# Swapping side chains on a minibinder for a Cupriavidus antidote protein

The target was an addiction module antidote protein from Cupriavidus, or possibly one domain of it.

Target sequence: MKISELKEFDAAEVLTDDESILHYLKLAFEEGNPREIQGALGAVVRARGLTALARDPDIEREALYIALSRDGNPDFATIMKVIGALGIKLVPAVA

Starting binder: SKIEIIRERVPNIHNKDPQSPEYREALRILESVLERNKDKDYDDVIFVIEFVNPDDPDDVEEYTFSLRELKRYYELLKLRLRRAEQQ

The predicted pose of the binder on its target:
Amino acid sequence: MKISELKEFDAAEVLTDDESILHYLKLAFEEGNPREIQGALGAVVRARGLTALARDPDIEREALYIALSRDGNPDFATIMKVIGALGIKLVPAVA
Amino acid sequence: SKIEIIRERVPNIHNKDPQSPEYREALRILESVLERNKDKDYDDVIFVIEFVNPDDPDDVEEYTFSLRELKRYYELLKLRLRRAEQQ
């Protein structure tokens, strides 16, 4: 079987609580790769997003899944809305 | 450049107690795999992980991980263990 036919592991499967989600996002942000941060937010939205995002009427869930996909190009305002809807605040720190 | 493919078998611990022997074995294997590959560029390697059901060795699920995703998976498993040890 070609490797391209194997399923990629979906991190959403193990993002079962707030502490796991925060730790996962911290790891992605520490790396600093924009596409990886976008993908990590996508995984978190898949794991939690329908419940956490239902409280923000300006967020359409299907549009978020597309925007946060590997090929999406969400603007910064969208990224910050997702982070806020998840109850997370970004705080700068010195590397 | 060529992508290196690394195959490893890991106990499937989806529903296992983090303090169980199978969970600790999965952590040990993942730690060893990551240490052996710590100096590789993220885009140069793909891991094929065979998750073996400890209760049914013919029940195997295969997934691919990037090095990034495998590190993250390992870190999440460690977090779960630390939380269980603090209770």

All structures and binding effects here were computed, not measured, and may be mistaken.

## Y42F and E75G

The Y42F/E75G mutant was predicted to bind less tightly than the reference, meaning the best design so far, here the starting binder. The binder's loop residue Y42 had only grazed target E31, and phenylalanine made no lasting contact. In the binder's second helix, E75 had rested against target L27, whereas glycine offered a backbone hydrogen bond to target H23. Glycine has no side chain to pack and tends to loosen helices, a plausible cost, though either swap could have been responsible.

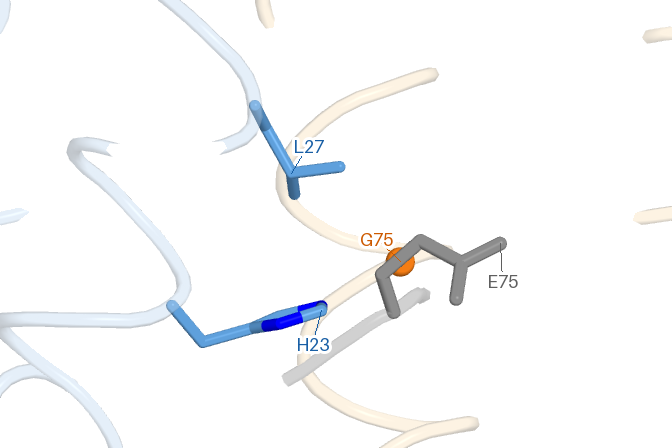
E75G near target H23 and L27, with the old side chain in gray, the new one in orange and target residues in blue. The close-ups each come from a single predicted structure, whose polar contacts are dashed; some don't hold up in repeat predictions, and the text doesn't count them.

## L76T

Set against the reference, L76T was a weaker predicted binder. Leucine, on the second helix, had nestled against target L15, S20 and Y24, while threonine reached only V14. Binder R72 gained a hydrogen bond to target Y24 but left A28. A short, polar, branched side chain probably fitted this largely hydrophobic patch less well.

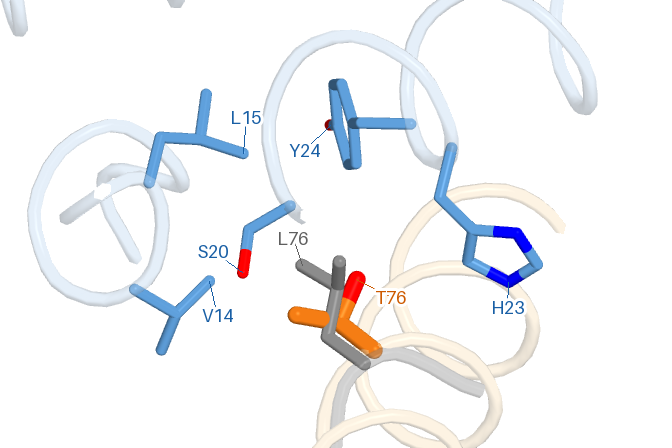
L76T with target V14, L15, S20, H23 and Y24.

## R83E

R83E was unfavorable for predicted binding. Near the end of the second helix, arginine had formed salt bridges with target D17 and E19. Glutamate still touched E19, but put a negative charge beside both acids, so attraction had most likely turned into repulsion.

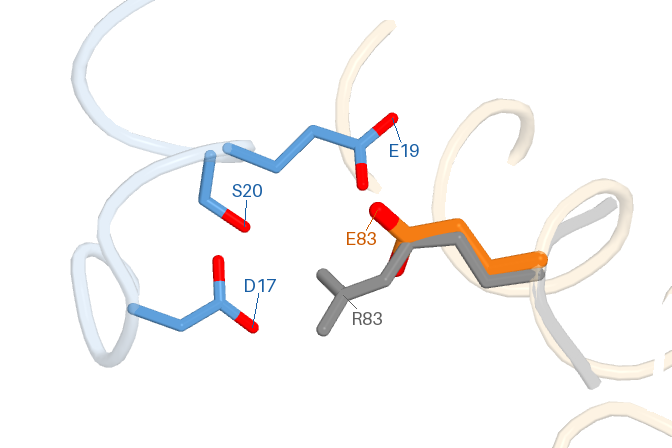
R83E beside target D17, E19 and S20.

## L79F

The L79F mutant was predicted to bind more tightly and became the reference. Phenylalanine lay against target E19 and H23, just as leucine had, and its broad ring may have covered that helical surface better. Other contacts shifted too: binder H14 met target V14, and binder R72 and R80 gained hydrogen bonds to target Y24 and S20, respectively. Meanwhile, binder R68 lost its salt bridge to target E36, and binder L76 left target Y24.

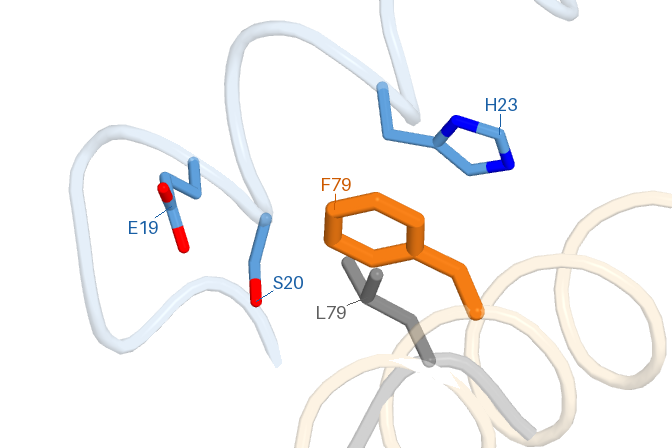
L79F against target E19, S20 and H23.

## L76Y and F79H

Compared with the new reference, L76Y/F79H was a far weaker binder in the prediction. Tyrosine kept leucine's contacts with target V14 and S20, added L15 and Y24, and hydrogen-bonded to the V14 backbone. Histidine stayed against target E19 and H23 and added a hydrogen bond to E19. However, binder R80 lost its hydrogen bonds to the target's V14 backbone and S20. The bulky tyrosine may have crowded the site, though its effect could not be separated from the histidine's.

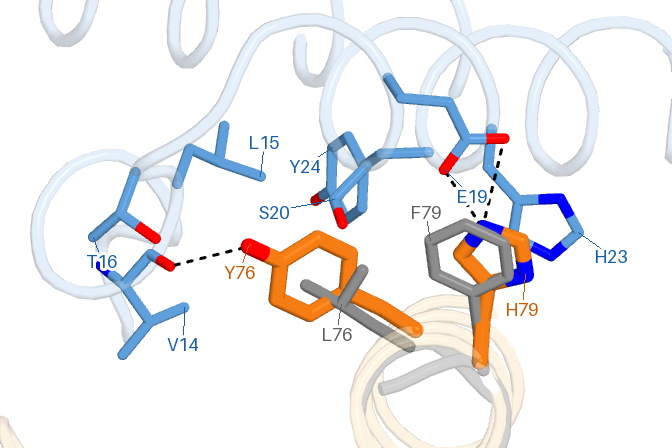
L76Y and F79H among target V14, L15, T16, E19, S20, H23 and Y24.

## I46H

The computed effect of I46H was unfavorable. On the binder's second strand, both isoleucine and histidine touched target I3, but a polar ring was probably a poorer partner for that hydrocarbon side chain. Elsewhere, binder R68 regained its salt bridge to target E36, while binder H14 and R72 lost contact with target V14 and A28, respectively.

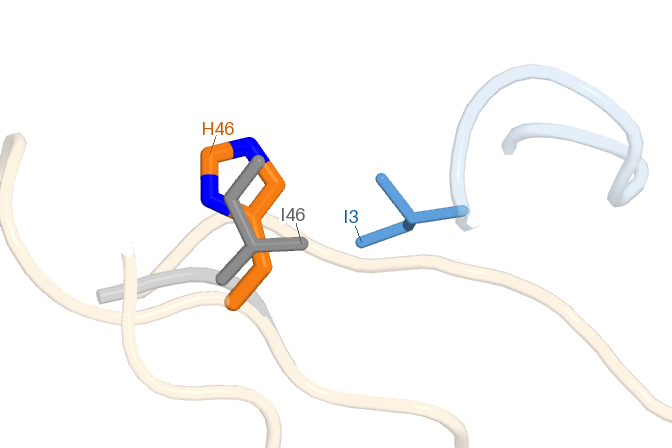
I46H next to target I3.

## H14W

The H14W mutant was expected to bind about as tightly as the reference. From this binder loop, tryptophan touched target F9 and V14, as histidine had. Binder F51, R72 and Y73 lost their respective contacts with target F9, A28 and V14, so the larger ring may have rearranged the packing without adding to it.

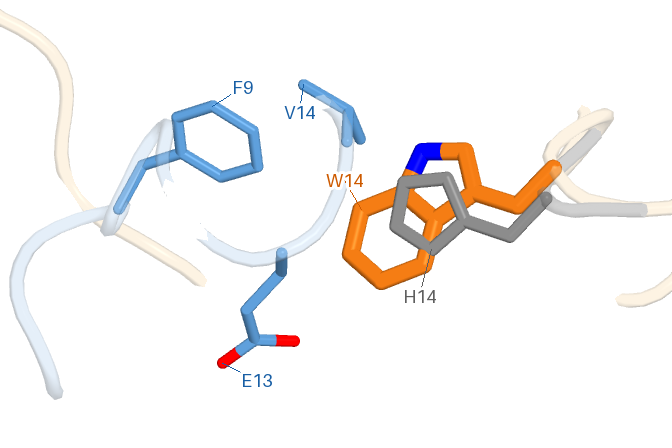
H14W near target F9, E13 and V14.

## L76Y and F79N

Relative to the reference, L76Y/F79N was a much weaker predicted binder. Tyrosine again hydrogen-bonded to the target's V14 backbone and added L15 to leucine's contacts. The small, polar asparagine touched target H23 but gave up phenylalanine's contact with E19, and binder R72 lost its hydrogen bond to target Y24. Both mutants carrying Y76 had fallen sharply, but both had also lost F79, so the tyrosine could not be blamed alone.

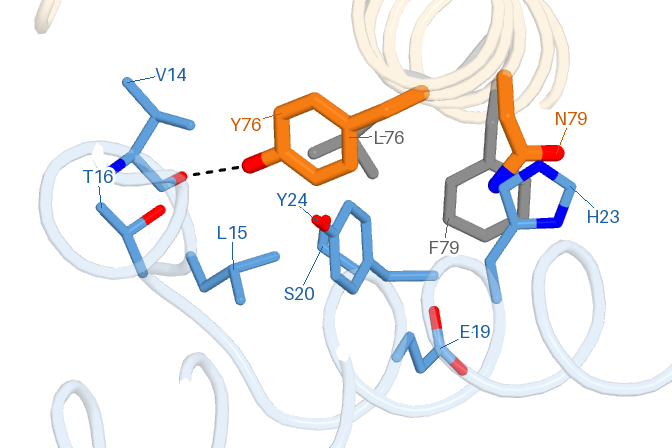
L76Y and F79N with target V14, L15, T16, E19, S20, H23 and Y24.

## R7Q and F79H

Together, R7Q and F79H were unfavorable in the model. R7, on the binder's first strand, had only brushed target M1, and glutamine found no steady partner. Histidine stayed on target H23 and traded phenylalanine's packing against E19 for a hydrogen bond. This hinted that position 79 preferred a nonpolar surface, although R7Q may have contributed. The drop was smaller than when F79H came with L76Y, adding to the suspicion around the tyrosine.

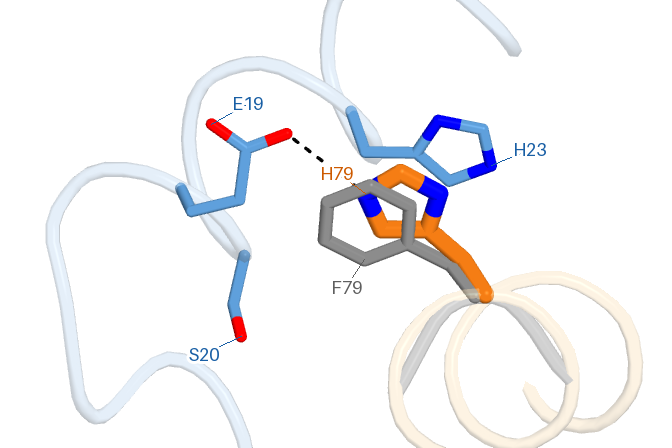
F79H beside target E19, S20 and H23.

## E62D

The E62D mutant was predicted to bind about as well as the reference. On the binder's third strand, glutamate had skimmed target M1, L6 and K7, and the shorter aspartate skimmed just L6 and K7. There seemed to be little here to lose.

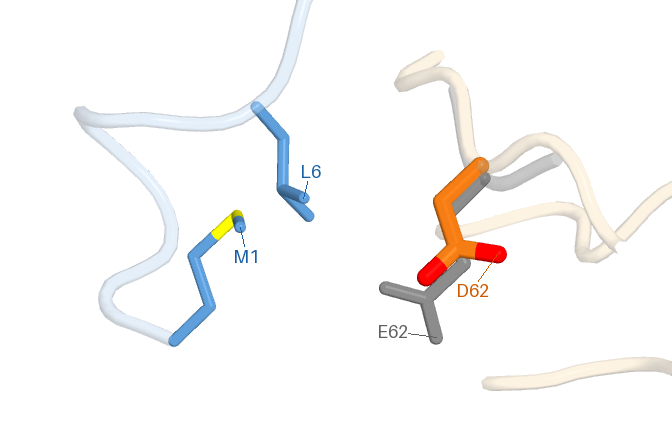
E62D near target M1 and L6.

## E75M

Next to the reference, E75M was an equivalent binder by prediction. Methionine leaned on target L27 as glutamate had, while binder T64 lost touch with target I3. The carbon stretch of either side chain apparently served L27, with no clear need for a charge.

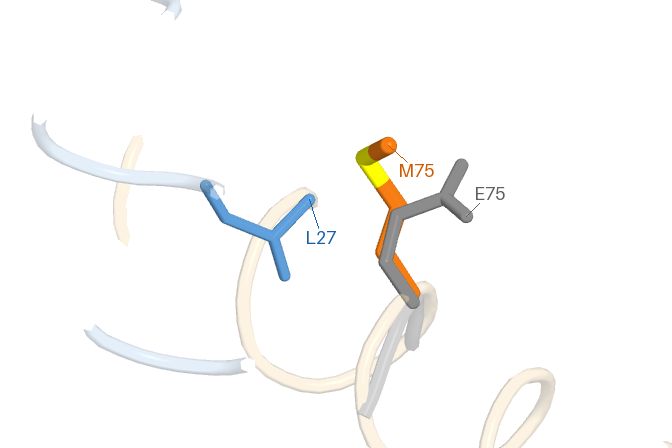
E75M against target L27.

## F51Y

F51Y had no clear effect on computed binding. Phenylalanine, on the binder's second strand, had touched target F9, but tyrosine, with its added hydroxyl, held no steady target contact. Binder H14 also left target V14. Both contacts appeared to be dispensable.

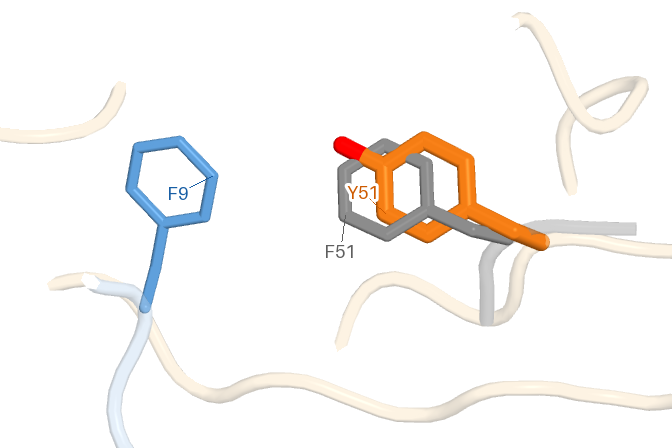
F51Y near target F9.

## E62L

The E62L mutant bound about as tightly as the reference in the model. Leucine settled against target L6, which glutamate had only grazed, and binder H14 gained a hydrogen bond to the backbone of target E13. With acidic and hydrophobic side chains faring alike, position 62 looked permissive.

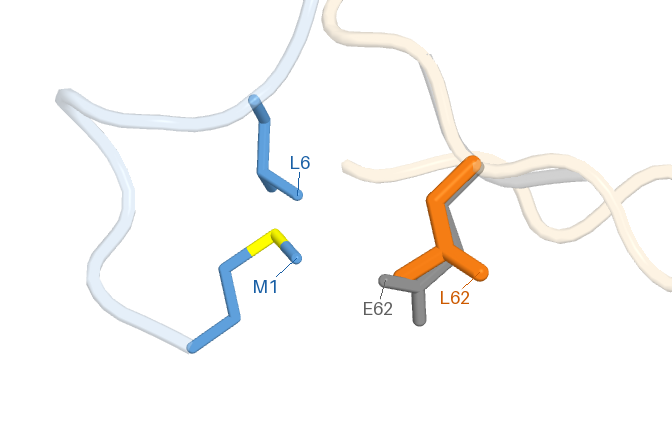
E62L with target M1 and L6.

## T64D

Measured only by prediction against the reference, T64D was a far weaker binder. Threonine, on the third strand, had touched target I3 and L6 and paired backbone to backbone with K7 and F9. Aspartate kept L6 and K7 and hydrogen-bonded to the target's E8 backbone, but lost I3 and the pairing with F9. Binder I5 and I46 also let go of target I3, and binder E69 ended up near the like charges of target E8 and E36. Aspartate is a poor strand former, and its charge probably unsettled this hydrophobic edge of the interface.

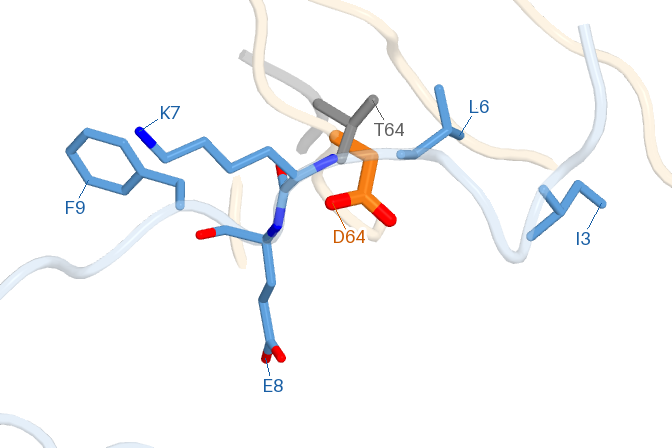
T64D alongside target I3, L6, K7, E8 and F9.

## Y63L and E69D

The Y63L/E69D pair was favorable for predicted binding, and this mutant became the reference. On the third strand, tyrosine had touched target K7, E8 and F9, while leucine kept only K7. On the second helix, E69 had lacked a steady partner, whereas aspartate met target F9, despite lying near the negative E8. Binder R68 recovered its salt bridge to target E36, but binder H14, I46 and F51 lost target contacts. These mixed changes did not readily explain the gain, and neither swap was tested alone.

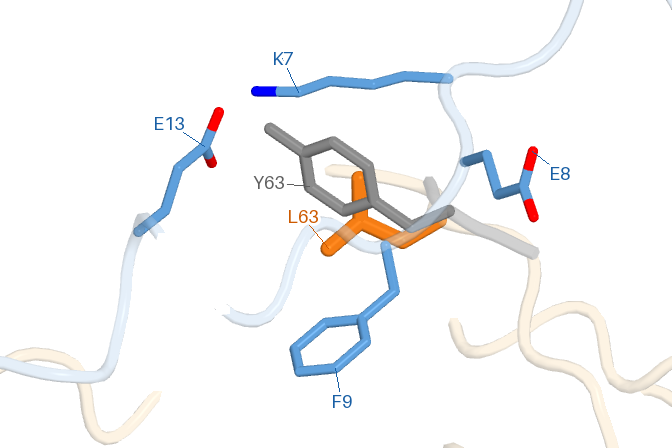
Y63L with target K7, E8, F9 and E13.

## D69H

The D69H mutant was predicted to bind about as tightly as this new reference. Histidine removed the like-charge pairing with target E8 and hydrogen-bonded to E36, but gave up the contact with F9. Binder R72 also gained a salt bridge to target E36. The gains and losses may have canceled, and aspartate itself did not seem essential.

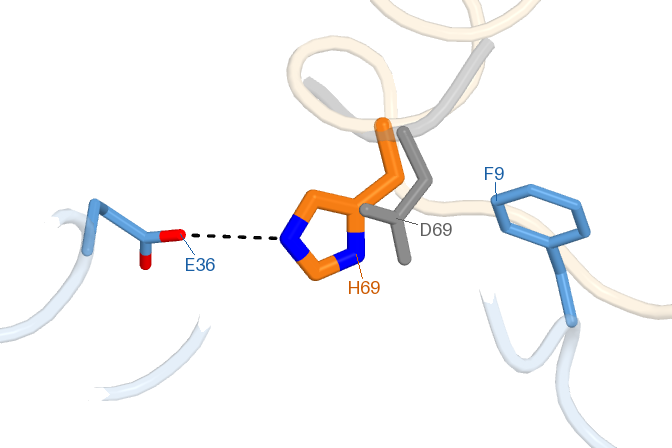
D69H near target F9 and E36.

## R72E and R80K

Set beside the reference, R72E/R80K was a weaker modelled binder. Both swaps lay on the second helix. R72 had touched target Y24 and A28 and formed a salt bridge with E31, while glutamate kept only Y24. Lysine preserved R80's hydrogen bond to the target's V14 backbone and exchanged the one to S20 for one to T16. The charge reversal seemed the likelier cost, though the swaps were not separated.

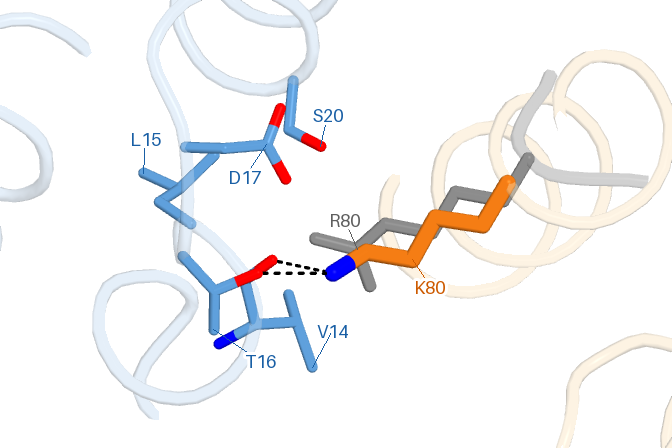
R80K among target V14, L15, T16, D17 and S20.

## T64H and R68N

The T64H/R68N combination was unfavorable for expected binding. Histidine kept threonine's contact with target L6 and its backbone pairing with K7 and F9, adding contacts with I3 and E8 and another hydrogen bond to the K7 backbone. On the second helix, asparagine replaced R68's salt bridges to target E31 and E36 with a hydrogen bond to E36, and binder R72 picked up a salt bridge to E36. Losing a positive charge at this acidic patch could explain the decline, but the bulkier histidine may have shared in it.

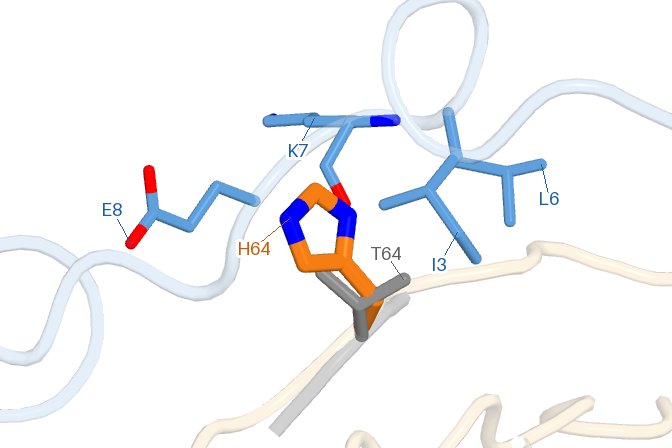
T64H beside target I3, L6, K7 and E8.

## The final design

The best design carried L79F, Y63L and E69D. Its interface was modelled with confidence, and it was predicted to bind far more tightly than the starting binder.

Final binder: SKIEIIRERVPNIHNKDPQSPEYREALRILESVLERNKDKDYDDVIFVIEFVNPDDPDDVEELTFSLRDLKRYYELLKFRLRRAEQQ

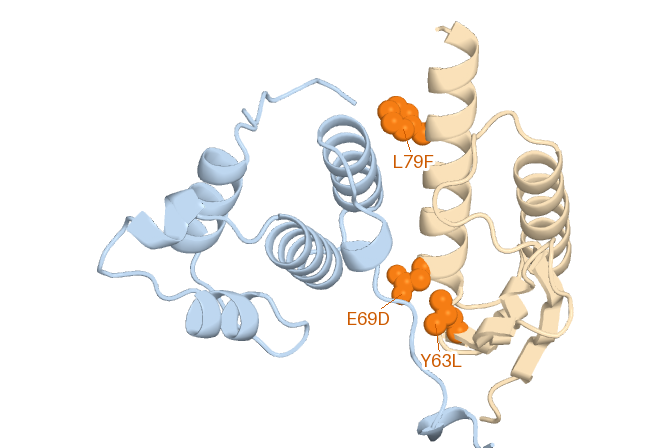
The final complex, with the target in pale blue, the binder in pale orange and the side chains changed from the start as orange spheres.

## What this target wants from a binder

Along the binder's strands, the predictions favored threonine at 64, with its backbone paired to target K7 and F9, and hydrophobic side chains around target I3, L6 and F9. In the final design, these came from binder I5, V48, F65 and Y73. Leucine at 63 and aspartate at 69 were favored as a pair.

Along the second helix, the predictions favored leucine at 76, near target S20, and phenylalanine at 79, against target E19 and H23. They also favored a positive charge facing the target's acids, most clearly binder R83 at target D17 and E19. Double swaps suggested the same for binder R68 and R72 near target E31 and E36, while binder R80 supplied hydrogen bonds to the target's V14 backbone and S20.

The binder's positions 14, 51, 62, 69 and 75 tolerated the single swaps tried. The predictions argued against aspartate at 64, glutamate at 83, threonine at 76 and histidine at 46. On evidence from paired swaps only, they also discouraged tyrosine at 76, polar residues at 79 and glycine at 75. Throughout, fit and charge appeared to matter more to predicted binding than simply adding contacts.